The target is the bacterial phosphocarrier protein HPr.

Target sequence: MAERELTISNKLGLHARASAKLVQLASRYKAAVFISARGREVNAKSIMGLMLLAAPKGTPIKLRTDGEDADAALAAAVDLFERKFDEGE

Starting nanobody, numbered sequentially along its chain: QVQLVESGGGLVQPGGSLRLSCAASGSISSFFVMGWYRQAPGEQRESVASMYDKGFANYADSVKGRFTISRDNAKNTVALQMNSLKPEDTAVYYCHAKSMVDGFRREYWGQGTQVTVSS

Predicted complex (target, then binder):
């Protein structure tokens, strides 16, 4: 089990396209991947869950992974956020 | 001691193609992500494409459908096939990689290779 706190930095936040990218990345790992924001925790492999968060830029979040490849899954998810989902802004 | 070395840049006409390559040298390490950034004169460095060790690839909107990233994890190499090049793609392209070492993320940059798209 691994976790990391960070702040959403891409302009549009966890909008539909960014959420889809996170789902696609997370789904490549065997570990469970969760994201918490504003008092909720949702499955990062579920587009429905991520859209319920709809967390904007500036929102503090926590990523949590659990499973065989949890450290790799966490590193990848953190990187996707840090590169702003390759949205340029 | 890890060094990223780019190759394949150059001058090309609009509509043309180039293939950039990047190889890691020095101490061998496992990268969980490799990719490409670019920087045009007077602009901020921007992400172009990335590929994670599990094969997920992501692209900037401006290059999606025209550029294809690929990697060989065994050789620690990453390549960028750039098709249908436009003058707006003119920039220095940087190889980029990240690894995890003892719980710490390490970030590596190449020296850059110039791509110029001009008639």
């Amino acid at each position: 089990m691994a976790e990391r706190e960070l702040t959403i930095s891409n302009k549009l936040g966890l909008h539909a396209r960014a959420s889809a990218k996170l789902v696609q990345l997370a789904s490549r790992y065997k570990a469970a991947v969760f994201i918490s924001a504003r008092g909720r925790e949702v499955n990062a492999k579920s587009i429905m869950g991520l859209m319920l968060l709809a967390a904007p830029k500036g929102t503090p979040i926590k990523l949590r992974t659990d499973g065989e490849d949890a450290d790799a899954a966490l590193a990848a998810a953190v990187d996707l956020f840090e590169r702003k989902f390759d949205e340029g802004e | 001691q890890v060094q990223l070395v780019e190759s394949g840049g150059g001058l090309v006409q609009p509509g043309g193609s180039l293939r950039l390559s990047c190889a890691a040298s020095g101490s061998i390490s496992s990268f969980f992500v490799m990719g490409w950034y670019r920087q045009a004169p007077g602009e901020q460095r921007e992400s172009v494409a990335s590929m994670y060790d599990k094969g997920f690839a992501n692209y900037a909107d401006s290059v999606k459908g025209r550029f294809t990233i690929s990697r060989d994890n065994a050789k620690n190499t990453v390549a960028l096939q750039m098709n249908s090049l436009k003058p707006e793609d003119t920039a220095v392209y940087y190889c980029h990689a990240k690894s995890m070492v003892d719980g710490f993320r390490r970030e590596y940059w190449g020296q850059g290779t110039q791509v110029t798209v001009s008639s």

All structures and binding changes described here are computational predictions, and none has been confirmed by measurement.

The first candidate combines F32Y in CDR1 with K54H in CDR2. Judged against the template (the best design so far, initially the starting nanobody), its predicted hold on the target is much looser. In the template, Phe32 rests on the target's helical Ala75, Ala76 and Asp79, while Lys54 lies against the target's Arg28 and Tyr29 and hydrogen-bonds to Arg28 through its backbone. The candidate cannot be placed reliably on HPr, and the loss cannot be assigned to either mutation.

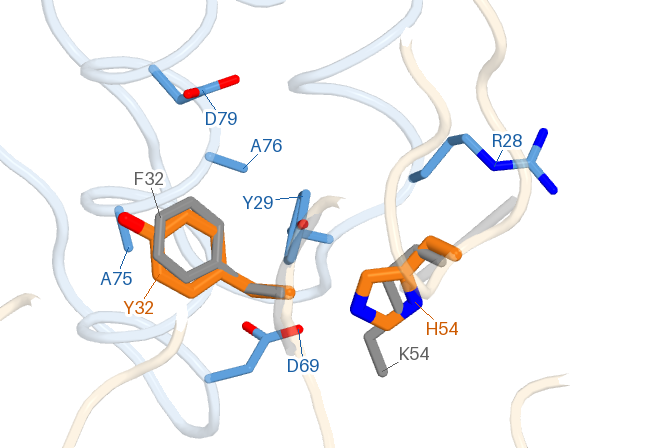
F32Y and K54H near target Arg28, Tyr29, Ala75, Ala76 and Asp79, with old side chains in gray, new ones in orange and target residues in blue. Only one of the repeated predictions is pictured each time, with dashes for its possible hydrogen bonds; only those that persist from model to model count as bonds in the text.

The binder carrying K98R, in CDR3, is expected to roughly match the template in binding. Like lysine, arginine forms salt bridges with the target's Asp79 and Glu82, although the packing against Asp79 lapses. Either positive side chain seems to suit this acidic patch, and Lys98 stays.

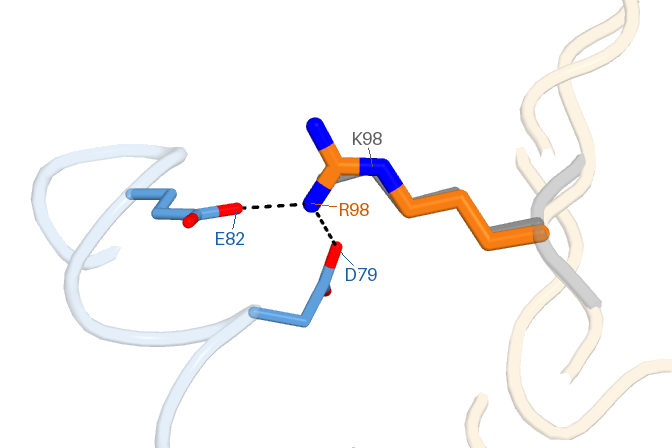
K98R with target Asp79 and Glu82.

F56I, in CDR2, is predicted to reduce affinity sharply. Phe56 covers the target's Lys21, Gln24 and Leu25, whereas isoleucine yields no dependable model of the complex. A smaller, branched side chain may be a poor substitute for a flat ring on this helix.

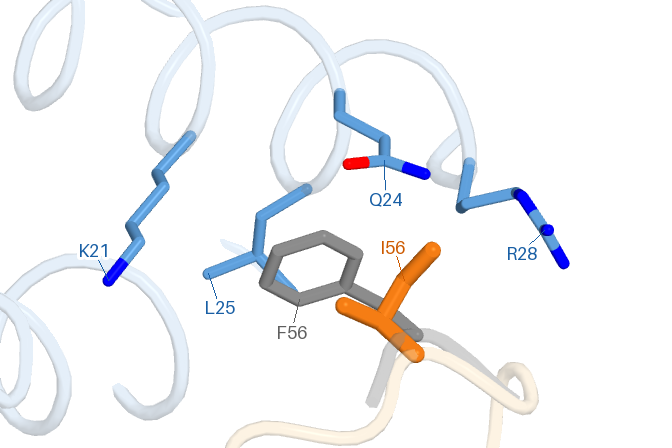
F56I with target Lys21, Gln24, Leu25 and Arg28.

With F56E, the binder appears in the prediction to bind far less tightly. Glutamate could in principle pair with the target's Lys21, but it removes the ring from Leu25, and again no credible binding mode emerges. Both substitutions suggest a need for broad nonpolar contact, so Phe56 is retained.

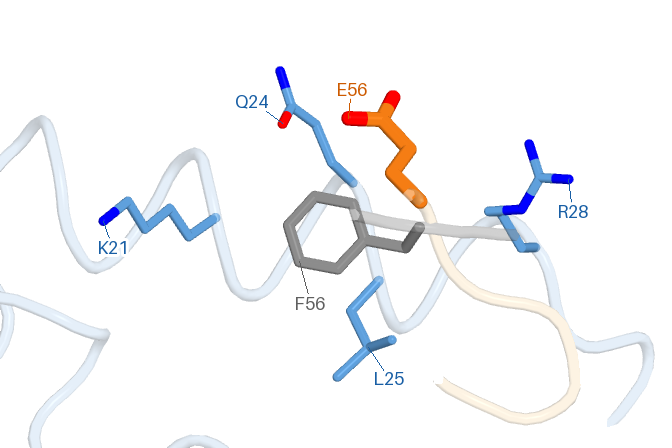
F56E with target Lys21, Gln24, Leu25 and Arg28.

The Y52A candidate, also altered in CDR2, has a much weaker predicted hold than the template. Tyr52 packs against the target's Leu25, Ala76 and Asp79, and hydrogen-bonds to Asp79, Arg83 and the backbone of Leu80. Alanine has neither the ring nor the hydroxyl for these contacts, which probably explains why its position on HPr is left uncertain.

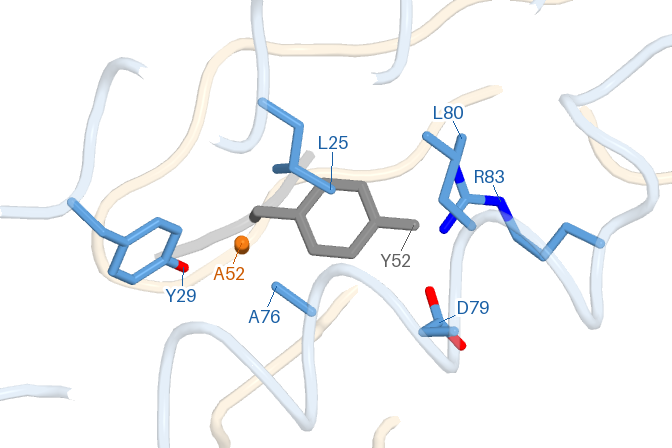
Y52A with target Leu25, Tyr29, Ala76, Asp79, Leu80 and Arg83.

Carrying S50Y in CDR2, the binder is computed to outperform the template by a wide margin. Ser50 touches the target's Arg83 and hydrogen-bonds to Asp86. Tyrosine preserves both interactions and also packs against Asp86, plausibly filling space that serine leaves open. The gain comes despite losses elsewhere: binder Ser47 gives up its hydrogen bond to target Asp86, binder Tyr52 its bond to target Arg83, and binder Phe56 its contact with target Lys21. The binder's Lys98 also ends up near the like-charged target Arg83. This candidate becomes the template.

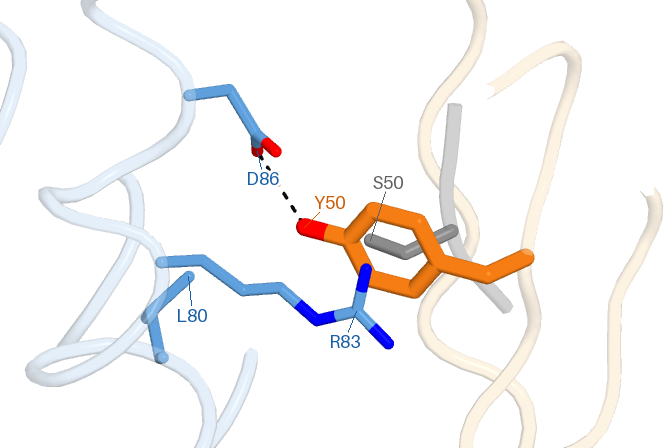
S50Y with target Leu80, Arg83 and Asp86.

F32W with Y52M is predicted to lower affinity greatly. In the template, Phe32 contacts the target's Ala75 and Asp79, and Tyr52 still bonds to target Asp79 and the Leu80 backbone. Tryptophan adds bulk and methionine lacks the hydroxyl, but no trustworthy complex is obtained and their effects cannot be separated. Neither is kept.

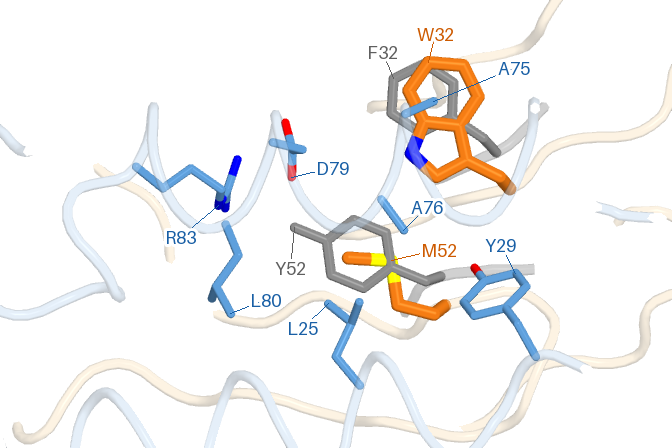
F32W and Y52M with target Leu25, Tyr29, Ala75, Ala76, Asp79, Leu80 and Arg83.

With D53P in CDR2, modelled binding is far less tight. Asp53 hydrogen-bonds to the target's Tyr29, which proline only grazes. Binder Asn58 also loses its bond to target Asp86, and binder Met100 leaves target Ala75. Proline may therefore disturb the seating of the loop as well as removing a hydrogen-bond acceptor.

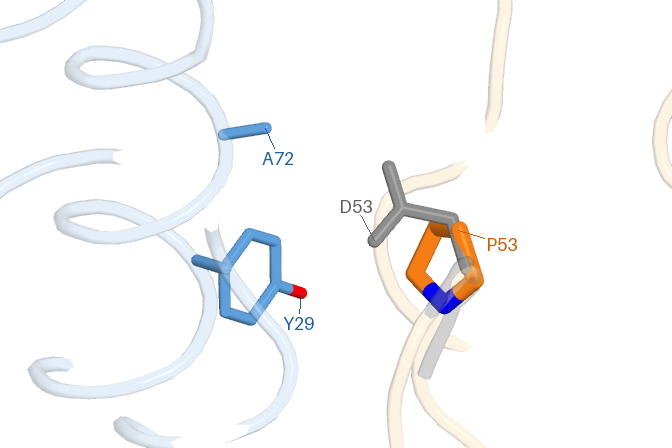
D53P with target Tyr29 and Ala72.

Judged against the template, the K54D candidate's predicted hold is much looser. Lys54 here lies against the target's Arg28, Tyr29 and Asp69, while aspartate gives no reliable bound structure. A short carboxylate may pack poorly on Tyr29 and be repelled by Asp69, despite the nearby arginine.

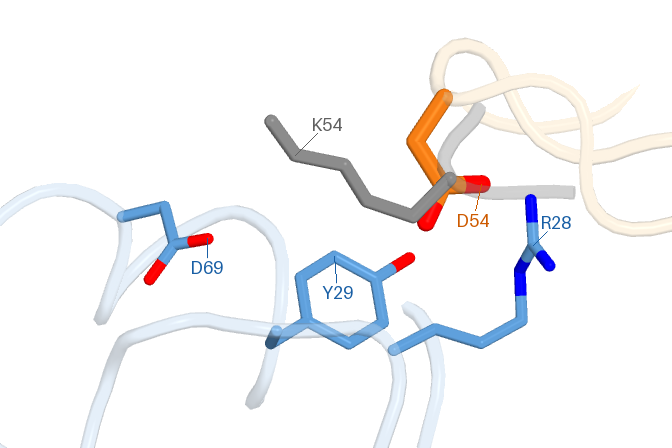
K54D with target Arg28, Tyr29 and Asp69.

The binder carrying V33K, in CDR1, is expected to fall far short of the template. Val33 scarcely reaches the target's Arg83. Lysine packs against target Asp79 and forms a salt bridge with it, but also approaches the positive Arg83. Elsewhere, binder Tyr37 and Ser47 gain hydrogen bonds to that arginine, and binder Phe56 regains target Lys21. These mostly favorable contacts do not explain the loss, although the cost of confining a charge near Arg83 may contribute.

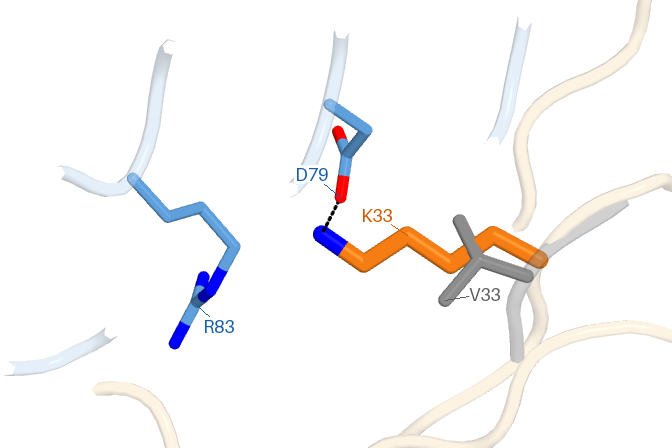
V33K with target Asp79 and Arg83.

D53K is predicted to reduce affinity relative to the template. Lysine makes only marginal contact with the target's Tyr29, and the hydrogen bond is lost. Binder Lys54 also slips off target Arg28, and binder Asn58 no longer bonds to target Asp86. Proline and lysine thus both point to the value of the aspartate's bond, and Asp53 remains.

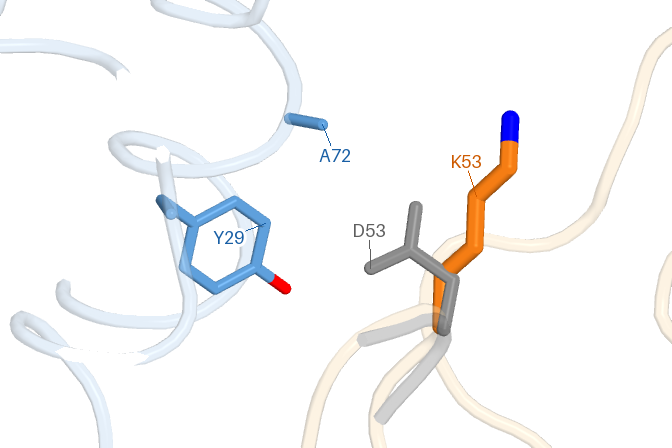
D53K with target Tyr29 and Ala72.

With R105H in CDR3, the binder appears in the model to bind about as tightly as the template. Arg105 forms a salt bridge with the target's Glu82 but sits near the like-charged Arg4. Histidine gives up both and settles on target Ala75 and Val78, while binder Lys98 pairs with Glu82 and binder Phe32 reaches target Ala76. The gains and losses seem to cancel, and the mutation is not adopted.

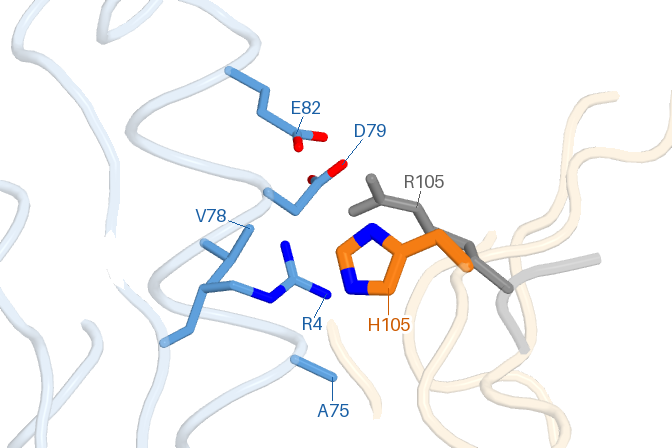
R105H with target Arg4, Ala75, Val78, Asp79 and Glu82.

The F32M candidate's predicted hold is neither clearly firmer nor looser. Methionine covers the target's Ala75 and Asp79 as phenylalanine does, and binder Tyr52 recovers its bond to target Arg83. Nonpolar contact without a ring seems sufficient here, but Phe32 stays.

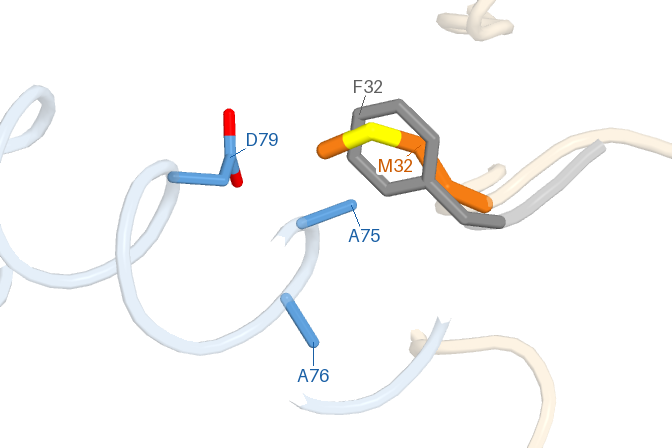
F32M with target Ala75, Ala76 and Asp79.

The binder carrying R105F is computed to outperform the template. Phenylalanine trades arginine's salt bridge to target Glu82, and its repulsion from target Arg4, for packing on target Ala75, Val78 and Asp79. Binder Phe32 again reaches target Ala76. Since histidine also removes the repulsion without a gain, the larger, more hydrophobic ring probably makes the difference. R105F enters the template.

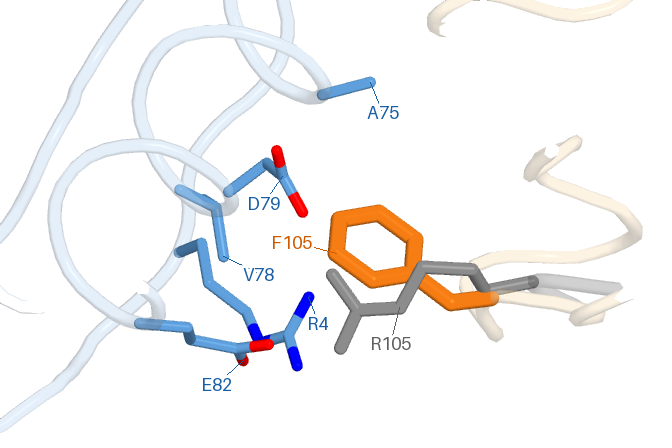
R105F with target Arg4, Ala75, Val78, Asp79 and Glu82.

K54V in CDR2, together with M100Y in CDR3, is predicted to enhance affinity. Valine keeps lysine's packing on the target's Arg28 and Tyr29, and the backbone hydrogen bond to Arg28 returns. Tyr100 extends methionine's contact with target Ala75 to Asp71. Binder Phe56 regains target Lys21, binder Lys98 pairs with target Glu82 and moves clear of Arg83, and binder Phe105 shifts from target Asp79 toward Arg4. Position 54 evidently needs no positive charge, but neither mutation can be credited alone. Both are carried forward.

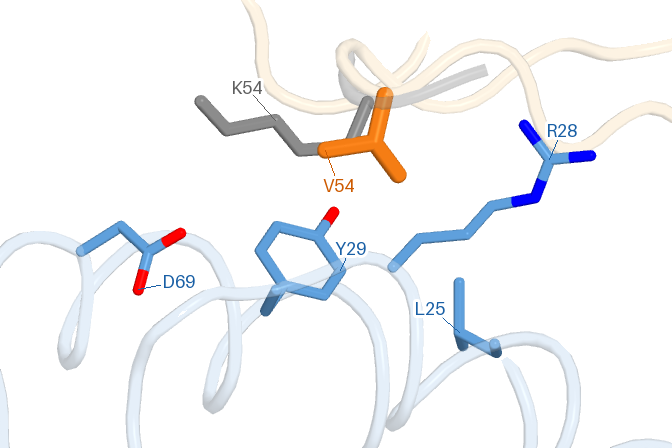
K54V with target Leu25, Arg28, Tyr29 and Asp69.

With Y52H, the binder appears in the prediction to bind less tightly. Histidine still touches the target's Leu25 and Ala76, but loses tyrosine's packing on Asp79 and its hydrogen bonds to Asp79 and the Leu80 backbone. Binder Asn58 also loses its bond to target Asp86. The shorter ring apparently cannot reach the hydroxyl's partners, so Tyr52 is retained.

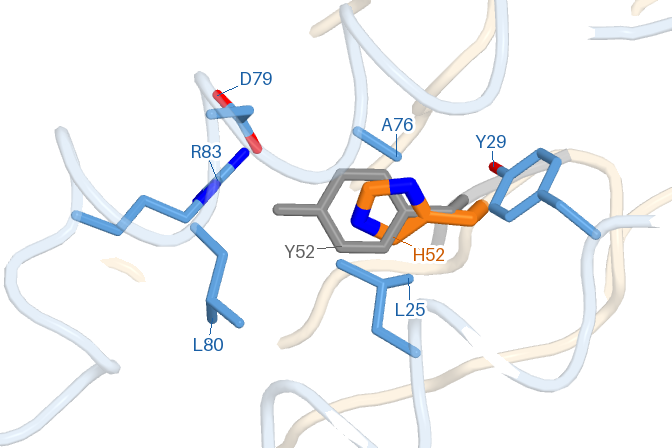
Y52H with target Leu25, Tyr29, Ala76, Asp79, Leu80 and Arg83.

The best design overall carries S50Y, K54V, M100Y and R105F. It is predicted to bind far better than the starting nanobody, through a confidently modelled interface.

Final sequence: QVQLVESGGGLVQPGGSLRLSCAASGSISSFFVMGWYRQAPGEQRESVAYMYDVGFANYADSVKGRFTISRDNAKNTVALQMNSLKPEDTAVYYCHAKSYVDGFFREYWGQGTQVTVSS

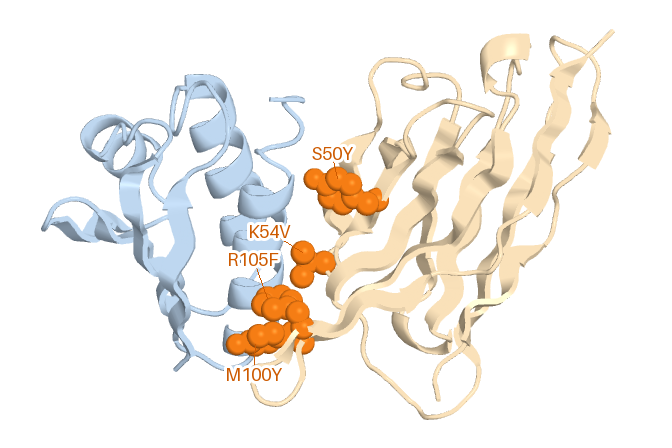
The final complex, with HPr in pale blue, the binder in pale orange and the side chains that differ from the start as orange spheres.

The predictions favor a binder that lays aromatic side chains across HPr's helices and secures them with polar contacts. Binder Tyr52 supplies both, resting on target Leu25 and Ala76 while bonding to Asp79 and the Leu80 backbone. Phenylalanine suits binder position 56, over target Lys21, Gln24 and Leu25, and position 105, over target Ala75 and Val78. Tyrosine at binder position 50, against target Arg83 and Asp86, gives the largest predicted gain. Binder position 32 accepts phenylalanine or methionine, and valine at 54 and tyrosine at 100 are favored as a pair.

Among polar contacts, the models favor binder Asp53 for target Tyr29, and lysine or arginine at binder position 98 for target Asp79 and Glu82. Binder Asn58 adds hydrogen bonds to target Lys21 and Asp86, and framework Tyr37 bonds to target Arg83. The predictions argue against shrinking the binder's rings at 52 or 56, replacing Asp53 with proline or lysine, and introducing lysine at 33, aspartate at 54 or glutamate at 56, even where an opposite charge on the target lies nearby.